# Reading a nanobody interface one substitution at a time

A glutamate in the loop at the very beginning of the target stands out at this site, reaching across to form salt bridges with arginines of the starting nanobody. The target is an HTH deoR-type domain-containing protein from the DPANN group, and the sequence used may be just one domain of it.

Target sequence: MEYEEKLNERQQIALNYLSKHKKIKREEYAKMFKCSTKTAFNDLNDLVKKGVLNRMGKTGRYTYYTLKFNVQSNVQSNVQ

Starting nanobody: QVQLQESGGGLEQPGGSLRLSCATSGVLFVVLRMGWYRQAPGKQRELVATFYLGGRTNYADFVEGRFTISRDNAKNTVYLQMNGLRPEDTAVYYCHARVFLILPVRDADYWGQGTQVTVSS

Structure prediction before any mutation:
């Protein structure tokens, strides 16, 4: 059995998007990939559980996701 | 884009302990897995232990519970605690990371330069 942690293609593209656009909402994710909002929720919250994204804002339509600090810059954690 | 720096190797007596450290540096990457390999003279490099994104770990059979891999809360330094050292553990130990690079989008493997572990016979 092969047990390798991987990011799916949607997640990979979303991380590239977030490097340029700071935040993404579940509905924007779903529109971008032409997937269900359930799929978008699962993909984004998997990244939160793995420590890649922060989930921000209030629940519902105000929820958005950003890259976690350690993903954006490991240099800060190593230099100080 | 990503640099790995090992430390903590050295000379030890049988039954002794060493702690290896591997620090990552760079920007805009996600560590998919990170761990340790070793290579003795005349032998192929072999896996020792891996820490995966999400927290799962894996150990080679020869570890026999003697080594423990761990990662700090910032997830940018990985350690290998080596207890019960034996002469056959003598090797160069290499830190390895498989990462997802965010810019440009691709997977990549990075290796440290290695740290020598010597256990006297």
């Amino acid at each position: 059995m092969e047990y390798e942690e991987k990011l799916n293609e949607r997640q990979q593209i979303a991380l590239n998007y977030l490097s340029k656009h700071k935040k993404i909402k579940r509905e924007e994710y779903a529109k971008m990939f032409k997937c269900s909002t359930k799929t978008a929720f699962n993909d984004l919250n998997d990244l939160v559980k793995k420590g890649v994204l922060n989930r921000m804002g209030k629940t519902g339509r105000y929820t958005y996701y950003t890259l976690k600090f350690n993903v954006q810059s490991n240099v800060q954690s190593n230099v100080q | 884009q990503v640099q790995l720096q090992e430390s903590g190797g050295g000379l030890e007596q049988p039954g002794g302990s060493l702690r290896l450290s591997c620090a990552t540096s760079g920007v805009l990457f996600v560590v998919l897995r990170m761990g340790w390999y070793r290579q003795a003279p005349g032998k192929q490099r072999e896996l020792v232990a891996t820490f995966y994104l999400g927290g799962r770990t894996n150990y080679a059979d020869f570890v026999e519970g003697r080594f423990t891999i761990s990662r700090d809360n910032a997830k940018n330094t990985v350690y290998l605690q080596m207890n019960g050292l034996r002469p056959e553990d003598t090797a160069v130990y290499y830190c390895h990371a498989r990462v997802f690079l965010i810019l440009p989008v691709r997977d990549a493997d990075y290796w440290g330069q290695g740290t020598q572990v010597t256990v006297s016979s």

Every structure and every verdict on binding here comes from computation, and none from experiment. Numbering runs sequentially along each chain, without an antibody scheme.

That glutamate is the target's Glu4. At the outset, the nanobody's CDR2 lies against the same loop, CDR3 covers the target's Leu7 and the helix bearing Gln12, Leu15 and Asn16, and CDR1 reaches the target's Val52, Val71 and Asn74. Each mutant is made from the incumbent, the best design so far, and compared with it. All substitutions are in the nanobody.

## Arginine in place of Tyr52

Tyr52, in CDR2, packs against the target's Tyr3 and Glu4. What happens when arginine takes its place?

The substitution is predicted to be deleterious, and the starting design stays. The model cannot place this mutant reliably. A positive charge might seem to suit an acidic loop, but a flexible arginine probably cannot replace the flat packing surface of a ring.

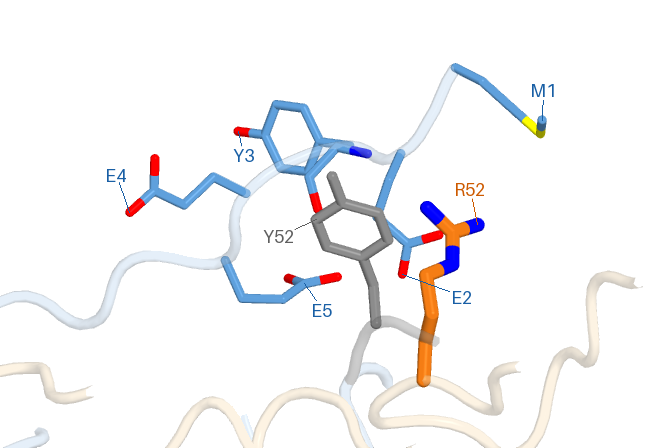
Arginine in place of Tyr52 near target Tyr3, Glu4 and Glu5, with the old side chain gray, the new one orange and the target's residues blue. Throughout, dashed lines are the polar contacts of just the one model drawn; the description keeps to bonds found in a majority of the models.

## Glutamate in place of Tyr52

How does glutamate fare in the same spot, where tyrosine meets the target's Tyr3 and Glu4?

It also ranks lower, again without a trustworthy pose. Repulsion from the target's glutamates may contribute, but since both charges lose ground, the missing ring is the simpler explanation.

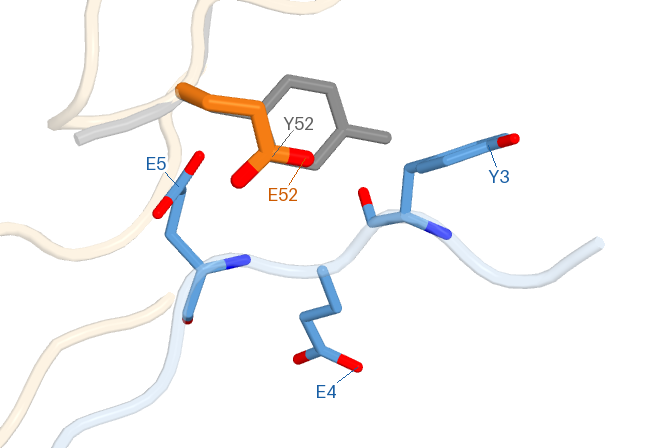
Glutamate in place of Tyr52, laid onto the earlier design's pose, near target Tyr3, Glu4 and Glu5.

## Leucine in place of Phe100, histidine in place of Val105

In CDR3, Phe100 rests on the target's Leu7, Gln12 and Leu15, and Val105 on its Asn16. What follows from putting leucine at 100 and histidine at 105?

The pair ranks below the incumbent and yields no dependable pose. Leucine offers less surface than phenylalanine, while histidine is bulkier and more polar than valine. Either could be responsible.

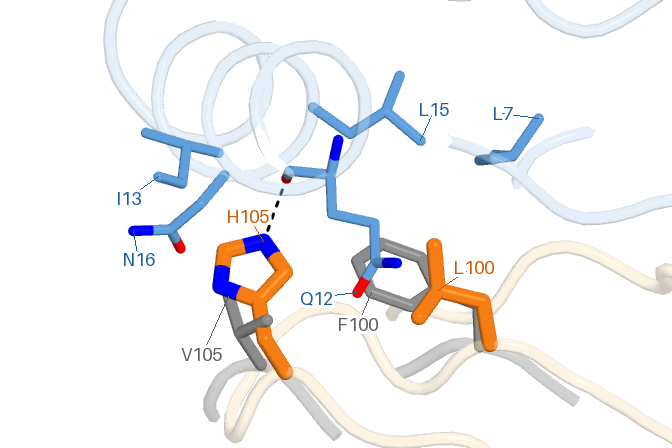
Leucine in place of Phe100 and histidine in place of Val105, with target Leu7, Gln12, Leu15 and Asn16.

## Isoleucine in place of Leu28, methionine in place of Phe29

In CDR1, Leu28 touches the target's Ser19 and shares a backbone hydrogen bond with its Val71, while Phe29 only grazes Val71 and Asn74. What do isoleucine and methionine do here?

Together they are predicted to be deleterious, and the docking becomes uncertain. Isoleucine branches close to the backbone and might disturb that hydrogen bond, but its effect cannot be separated from methionine's.

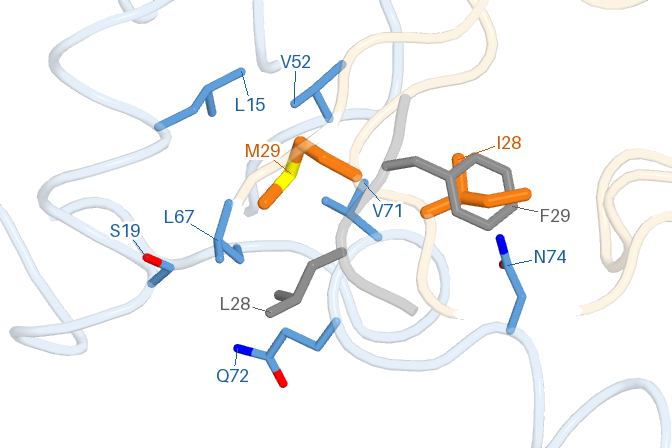
Isoleucine in place of Leu28 and methionine in place of Phe29, laid onto the earlier design's pose, near target Ser19, Val71 and Asn74.

## Asparagine in place of Leu101

Leu101, in CDR3, makes no lasting contact with the target. How does asparagine compare?

This mutant ranks higher and becomes the incumbent. Asn101 has no lasting contact either, so contacts do not explain the gain. A polar side chain may simply suit a position left facing solvent.

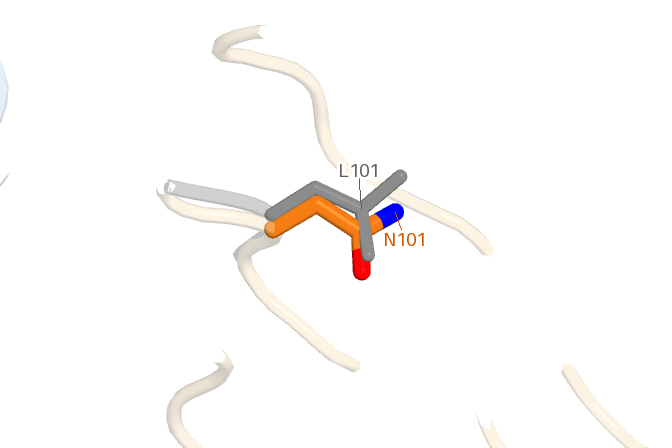
Asparagine in place of Leu101, with no target residue close enough to be drawn.

## Serine in place of Pro104

Pro104, further along CDR3, likewise has no steady partner on the target. What comes of serine here?

The substitution is predicted to be strongly beneficial and is carried forward with Asn101. Ser104 itself stays clear of the target, but the nanobody's Leu103 gains a backbone hydrogen bond to target Asn16, and Val105 now packs against target Gln12. Proline restricts the backbone, so removing it plausibly lets its neighbors settle onto the helix.

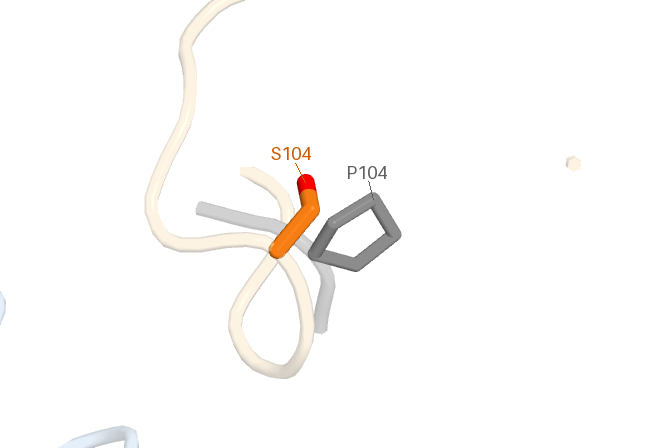
Serine in place of Pro104, with no target residue near enough to be drawn.

## Tryptophan in place of Val105

Val105 now lies against the target's Gln12 and Asn16. What is the effect of a much larger tryptophan?

The mutant ranks far lower, so valine stays. Trp105 keeps Asn16 but trades Gln12 for the target's Ile13, and the nanobody's Leu28 picks up target Ser19. The big ring may keep CDR3 from sitting properly on the helix, despite finding a hydrophobic partner.

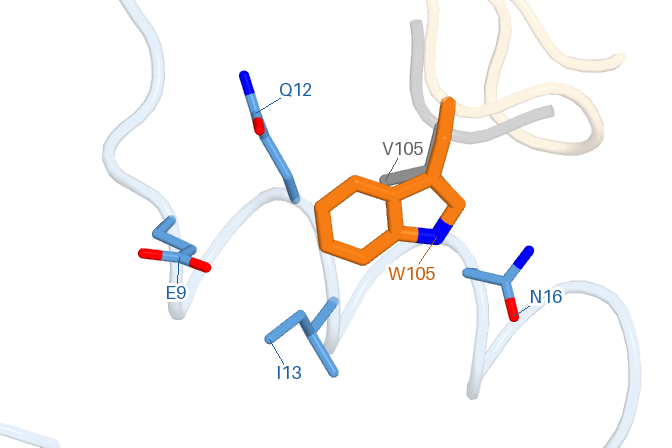
Tryptophan in place of Val105, beside target Gln12, Ile13 and Asn16.

## Serine in place of Phe100

Phe100 still spans the target's Leu7, Gln12 and Leu15. What if it becomes serine?

The predicted effect is severely deleterious, and no convincing pose emerges. A small polar side chain presumably leaves both target leucines uncovered.

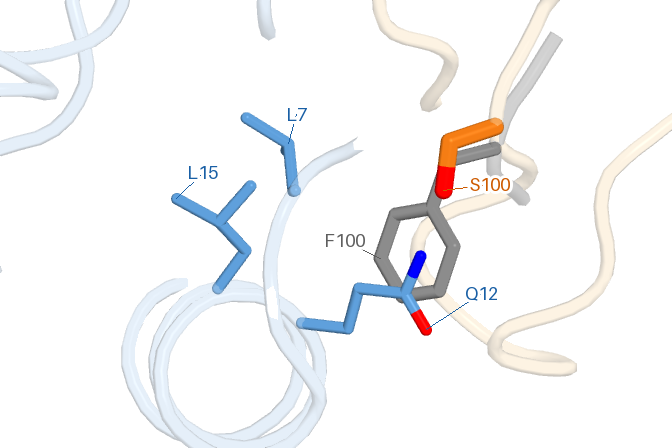
Serine in place of Phe100, facing target Leu7, Gln12 and Leu15.

## Valine in place of Phe100

How does valine, small but hydrophobic, compare with the ring on the target's Leu7, Gln12 and Leu15?

It too ranks far below the incumbent, with no reliable placement. Hydrophobicity alone appears insufficient: the side chain probably needs the reach and breadth to bridge the target's loop and helix.

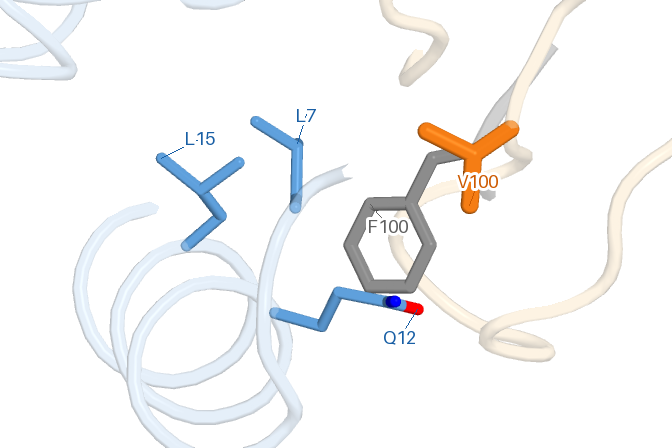
Valine in place of Phe100, facing target Leu7, Gln12 and Leu15.

## Phenylalanine in place of Tyr52

In the incumbent, Tyr52 packs against the target's Glu5. What does phenylalanine, the same ring without a hydroxyl, change?

The substitution is predicted to be neutral, and tyrosine is kept. Phe52 holds on to Glu5 and also touches the target's Tyr3. Alongside the arginine and glutamate results, this suggests that the ring matters and the hydroxyl is dispensable.

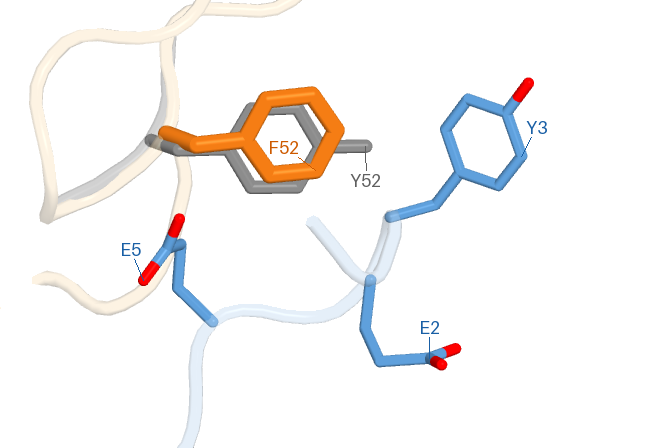
Phenylalanine in place of Tyr52, near target Glu2, Tyr3 and Glu5.

## Isoleucine in place of Leu28, leucine in place of Phe100

Leu28 currently touches the target's Gln72, and Phe100 its Leu7, Gln12 and Leu15. What results from isoleucine at 28 with leucine at 100?

The combination ranks far lower and is dropped. Ile28 adds target Val71, but Leu100 retains only Gln12, and the nanobody shifts. Its Arg33 and Arg98 now pack against target Glu4 and its Leu53 against target Leu7, while Tyr52 leaves Glu5. Losing the ring at 100 is the likelier cause, given the serine and valine mutants, though isoleucine may contribute.

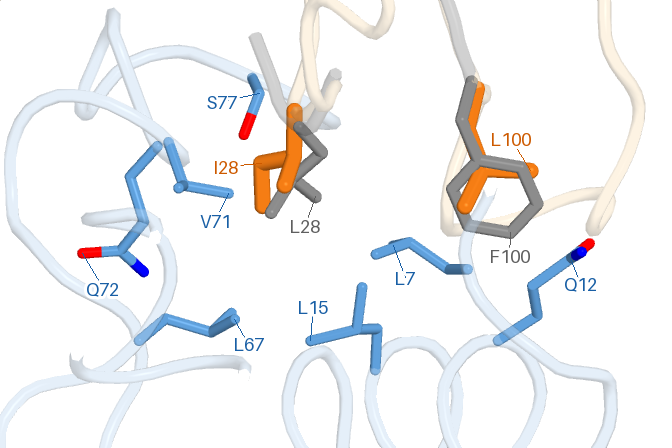
Isoleucine in place of Leu28 and leucine in place of Phe100, with target Leu7, Gln12, Leu15, Val71 and Gln72.

## Glycine in place of Leu32

Leu32, in CDR1, packs against the target's Leu7. What happens with glycine, which has no side chain?

A large fall in rank follows, and leucine stays. Gly32 has no stable target contact, and a new backbone hydrogen bond from the nanobody's Asn73 to target Asn70 does not compensate. Lost cover over Leu7 is a likely reason, perhaps with added looseness in the loop.

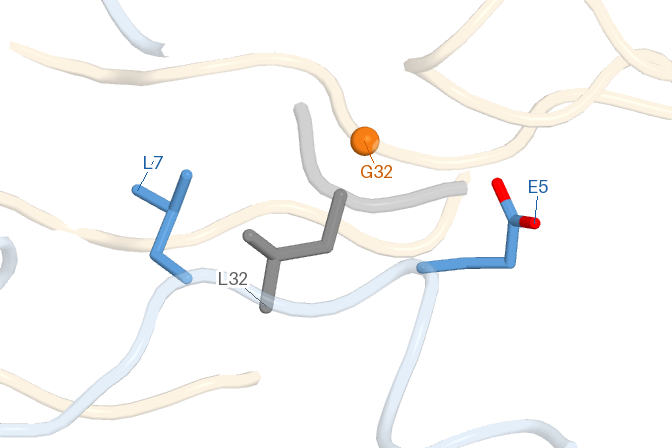
Glycine in place of Leu32, near target Glu5 and Leu7.

## Asparagine in place of Phe29

Phe29 only brushes the target's Val71. How does a smaller, polar asparagine fare?

The mutant ranks level with the incumbent and is not adopted. Asn29 brushes Val71 just as lightly. Unlike the ring at 100, this one seems to contribute little to the interface.

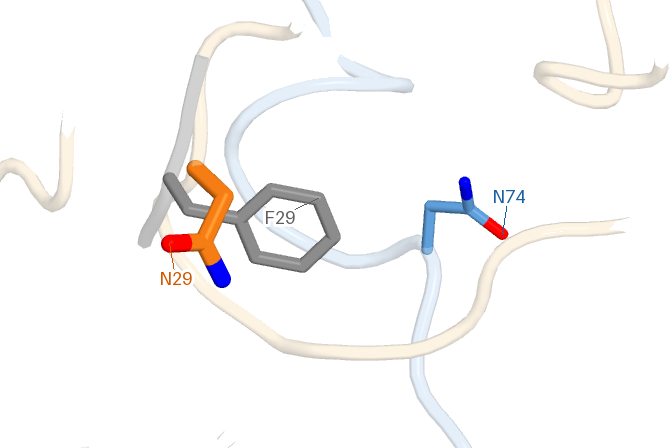
Asparagine in place of Phe29, near target Asn74.

## Tyrosine in place of Phe29, proline in place of Ile102

Phe29 skims the target's Val71, while Ile102, in CDR3, packs against its Leu15 and makes a backbone hydrogen bond to Asn16. What do tyrosine and proline bring?

The pair is predicted to be deleterious and is discarded. Both positions keep their contacts, but the pose moves: Leu28 gains target Val71, and Val105 loses target Gln12. Since position 29 tolerates asparagine, a proline-stiffened CDR3 is the more plausible cause, though neither substitution is tested alone.

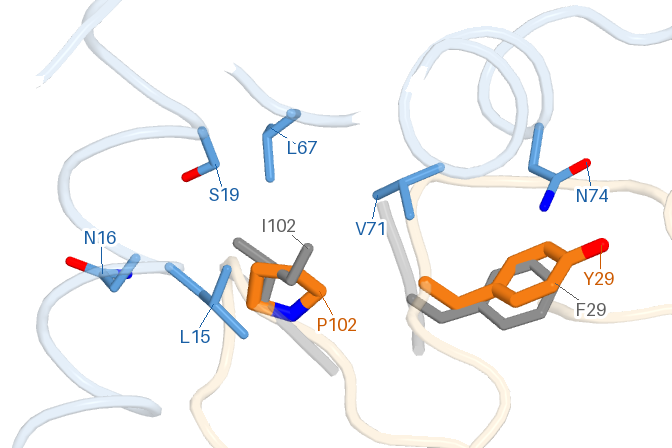
Tyrosine in place of Phe29 and proline in place of Ile102, with target Leu15, Asn16, Val71 and Asn74.

## Tyrosine in place of Leu32

What does tyrosine do where Leu32 meets the target's Leu7?

It is predicted to be neutral, leaving the incumbent unchanged. Tyr32 packs against the target's Lys6 and Leu7 and hydrogen-bonds to Gln12 and the Leu7 backbone. The nanobody's Asp107 gains a salt bridge to Lys6, and Leu28 meets target Ser19. However, Arg98 comes close to the like-charged Lys6, Phe100 loses Leu7, and Tyr52 loses Glu5. The gains and losses apparently cancel.

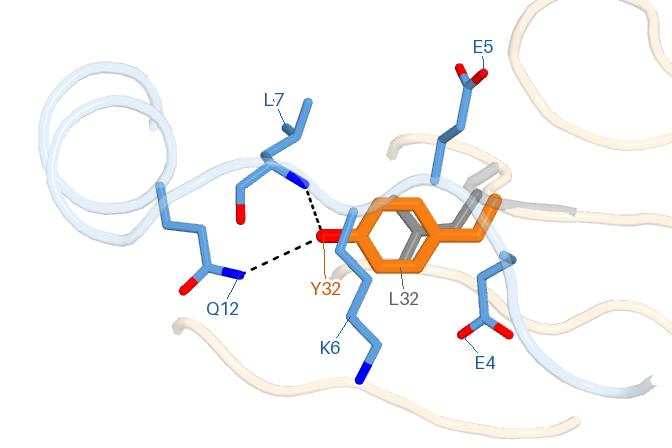
Tyrosine in place of Leu32, among target Lys6, Leu7 and Gln12.

## Tyrosine in place of Val30

Val30, in CDR1, sits against the target's Val52. How does tyrosine perform there?

This mutant ranks far lower and is set aside. Tyr30 still touches Val52, but the nanobody's pose changes. The space probably fits a compact side chain, so that a ring can be housed only by moving the binder.

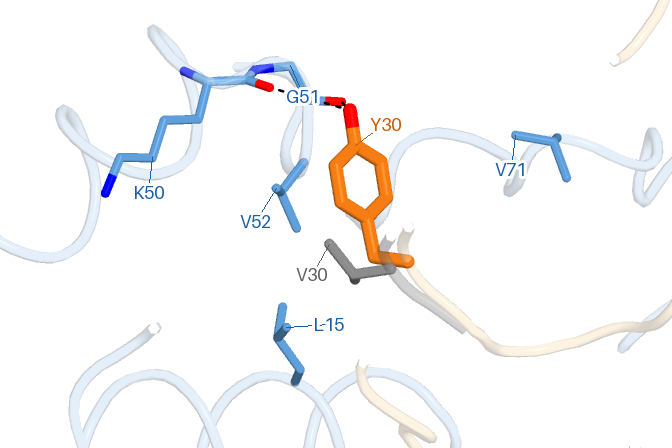
Tyrosine in place of Val30, near target Leu15, Lys50, Val52 and Val71.

## Tryptophan in place of Leu28, alanine in place of Gly54

Leu28 touches the target's Gln72, and Gly54, in CDR2, just skirts its Glu5 and Lys50. What comes of tryptophan at 28 with alanine at 54?

The rank is essentially unchanged, and neither is kept. Trp28 packs against the target's Ser19 and Leu67, and Ala54 against its Lys50. Both sites seem to have spare room, although opposing effects could be hidden in the pair.

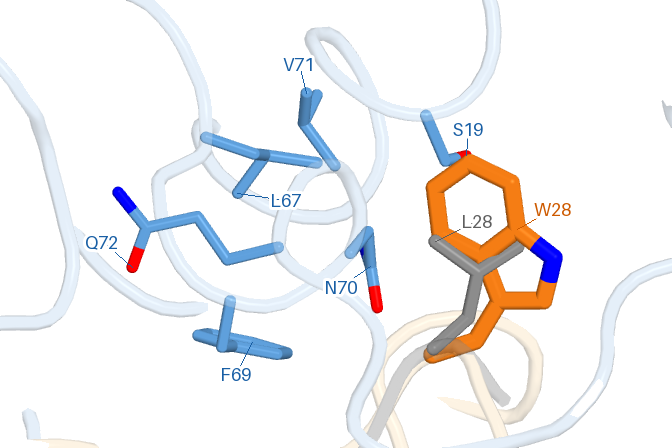
Tryptophan in place of Leu28, near target Ser19, Leu67 and Gln72.

## Serine in place of Gly54, histidine in place of Asp107

Gly54 makes only glancing contact with the target's Glu5 and Lys50, as does Asp107, in CDR3, with its Gln12. What is the effect of serine at 54 with histidine at 107?

The pair is predicted to be beneficial and becomes the incumbent. Ser54 hydrogen-bonds to Glu5 through both backbone and side chain. His107 remains marginal to Gln12, and Val105 loses its packing there. A small hydroxyl donor suits a glutamate, making serine an attractive explanation, but removing a negative charge at 107 may also help.

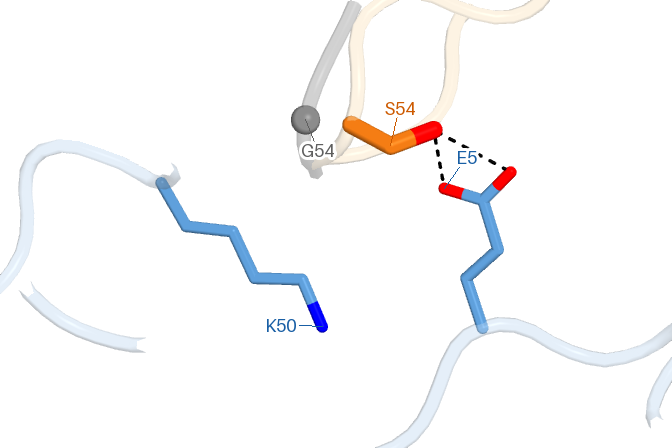
Serine in place of Gly54, beside target Glu5 and Lys50.

## Leucine in place of Gly26

Gly26, in CDR1, shares a backbone hydrogen bond with the target's Asn74. What happens when it becomes leucine?

The predicted effect is neutral, so glycine stays. Leu26 loses the bond and only grazes the target's Ser73 and Asn74, while the nanobody's Val27 begins packing against Asn74. One contact seems to stand in for the other.

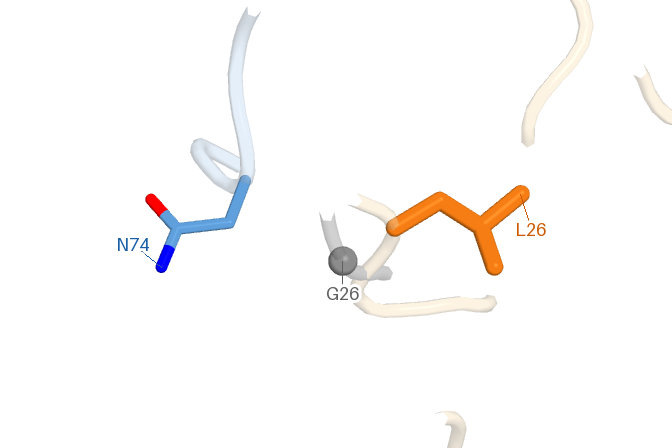
Leucine in place of Gly26, near target Asn74.

## What this target wants from a binder

The best design carries Ser54, Asn101, Ser104 and His107. It ranks far above the start, and its interface is modelled with confidence.

Final nanobody: QVQLQESGGGLEQPGGSLRLSCATSGVLFVVLRMGWYRQAPGKQRELVATFYLSGRTNYADFVEGRFTISRDNAKNTVYLQMNGLRPEDTAVYYCHARVFNILSVRHADYWGQGTQVTVSS

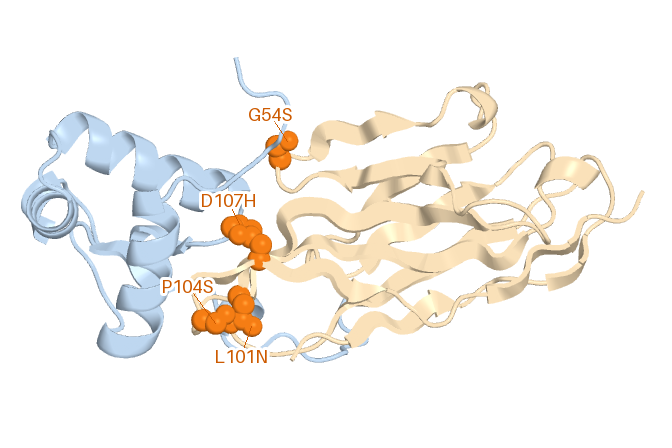
The whole final complex, with the target pale blue, the nanobody pale orange and the side chains that differ from the start as orange spheres.

The predictions favor hydrophobic cover over the target's Leu7 and Leu15. That means phenylalanine at nanobody position 100, a substantial side chain such as leucine or tyrosine at 32, and the retained Ile102. Compact valines are preferred at 30, against target Val52, and at 105, against target Asn16.

Along the target's acidic opening loop, the models favor an aromatic ring at nanobody position 52, with Arg33 keeping its salt bridge to Glu4. Ser54 adds hydrogen bonds to Glu5, though its predicted benefit is seen only together with His107. In CDR3, polar residues at 101 and 104 rank higher without steady target contacts of their own, the latter apparently by helping the backbone reach target Asn16. Positions 26 and 29 look more forgiving.

The predictions argue against shrinking Phe100, stripping the side chain from 32, placing a charge at 52, or forcing large rings into 30 or 105. They also disfavor proline at 104 and, less certainly, at 102.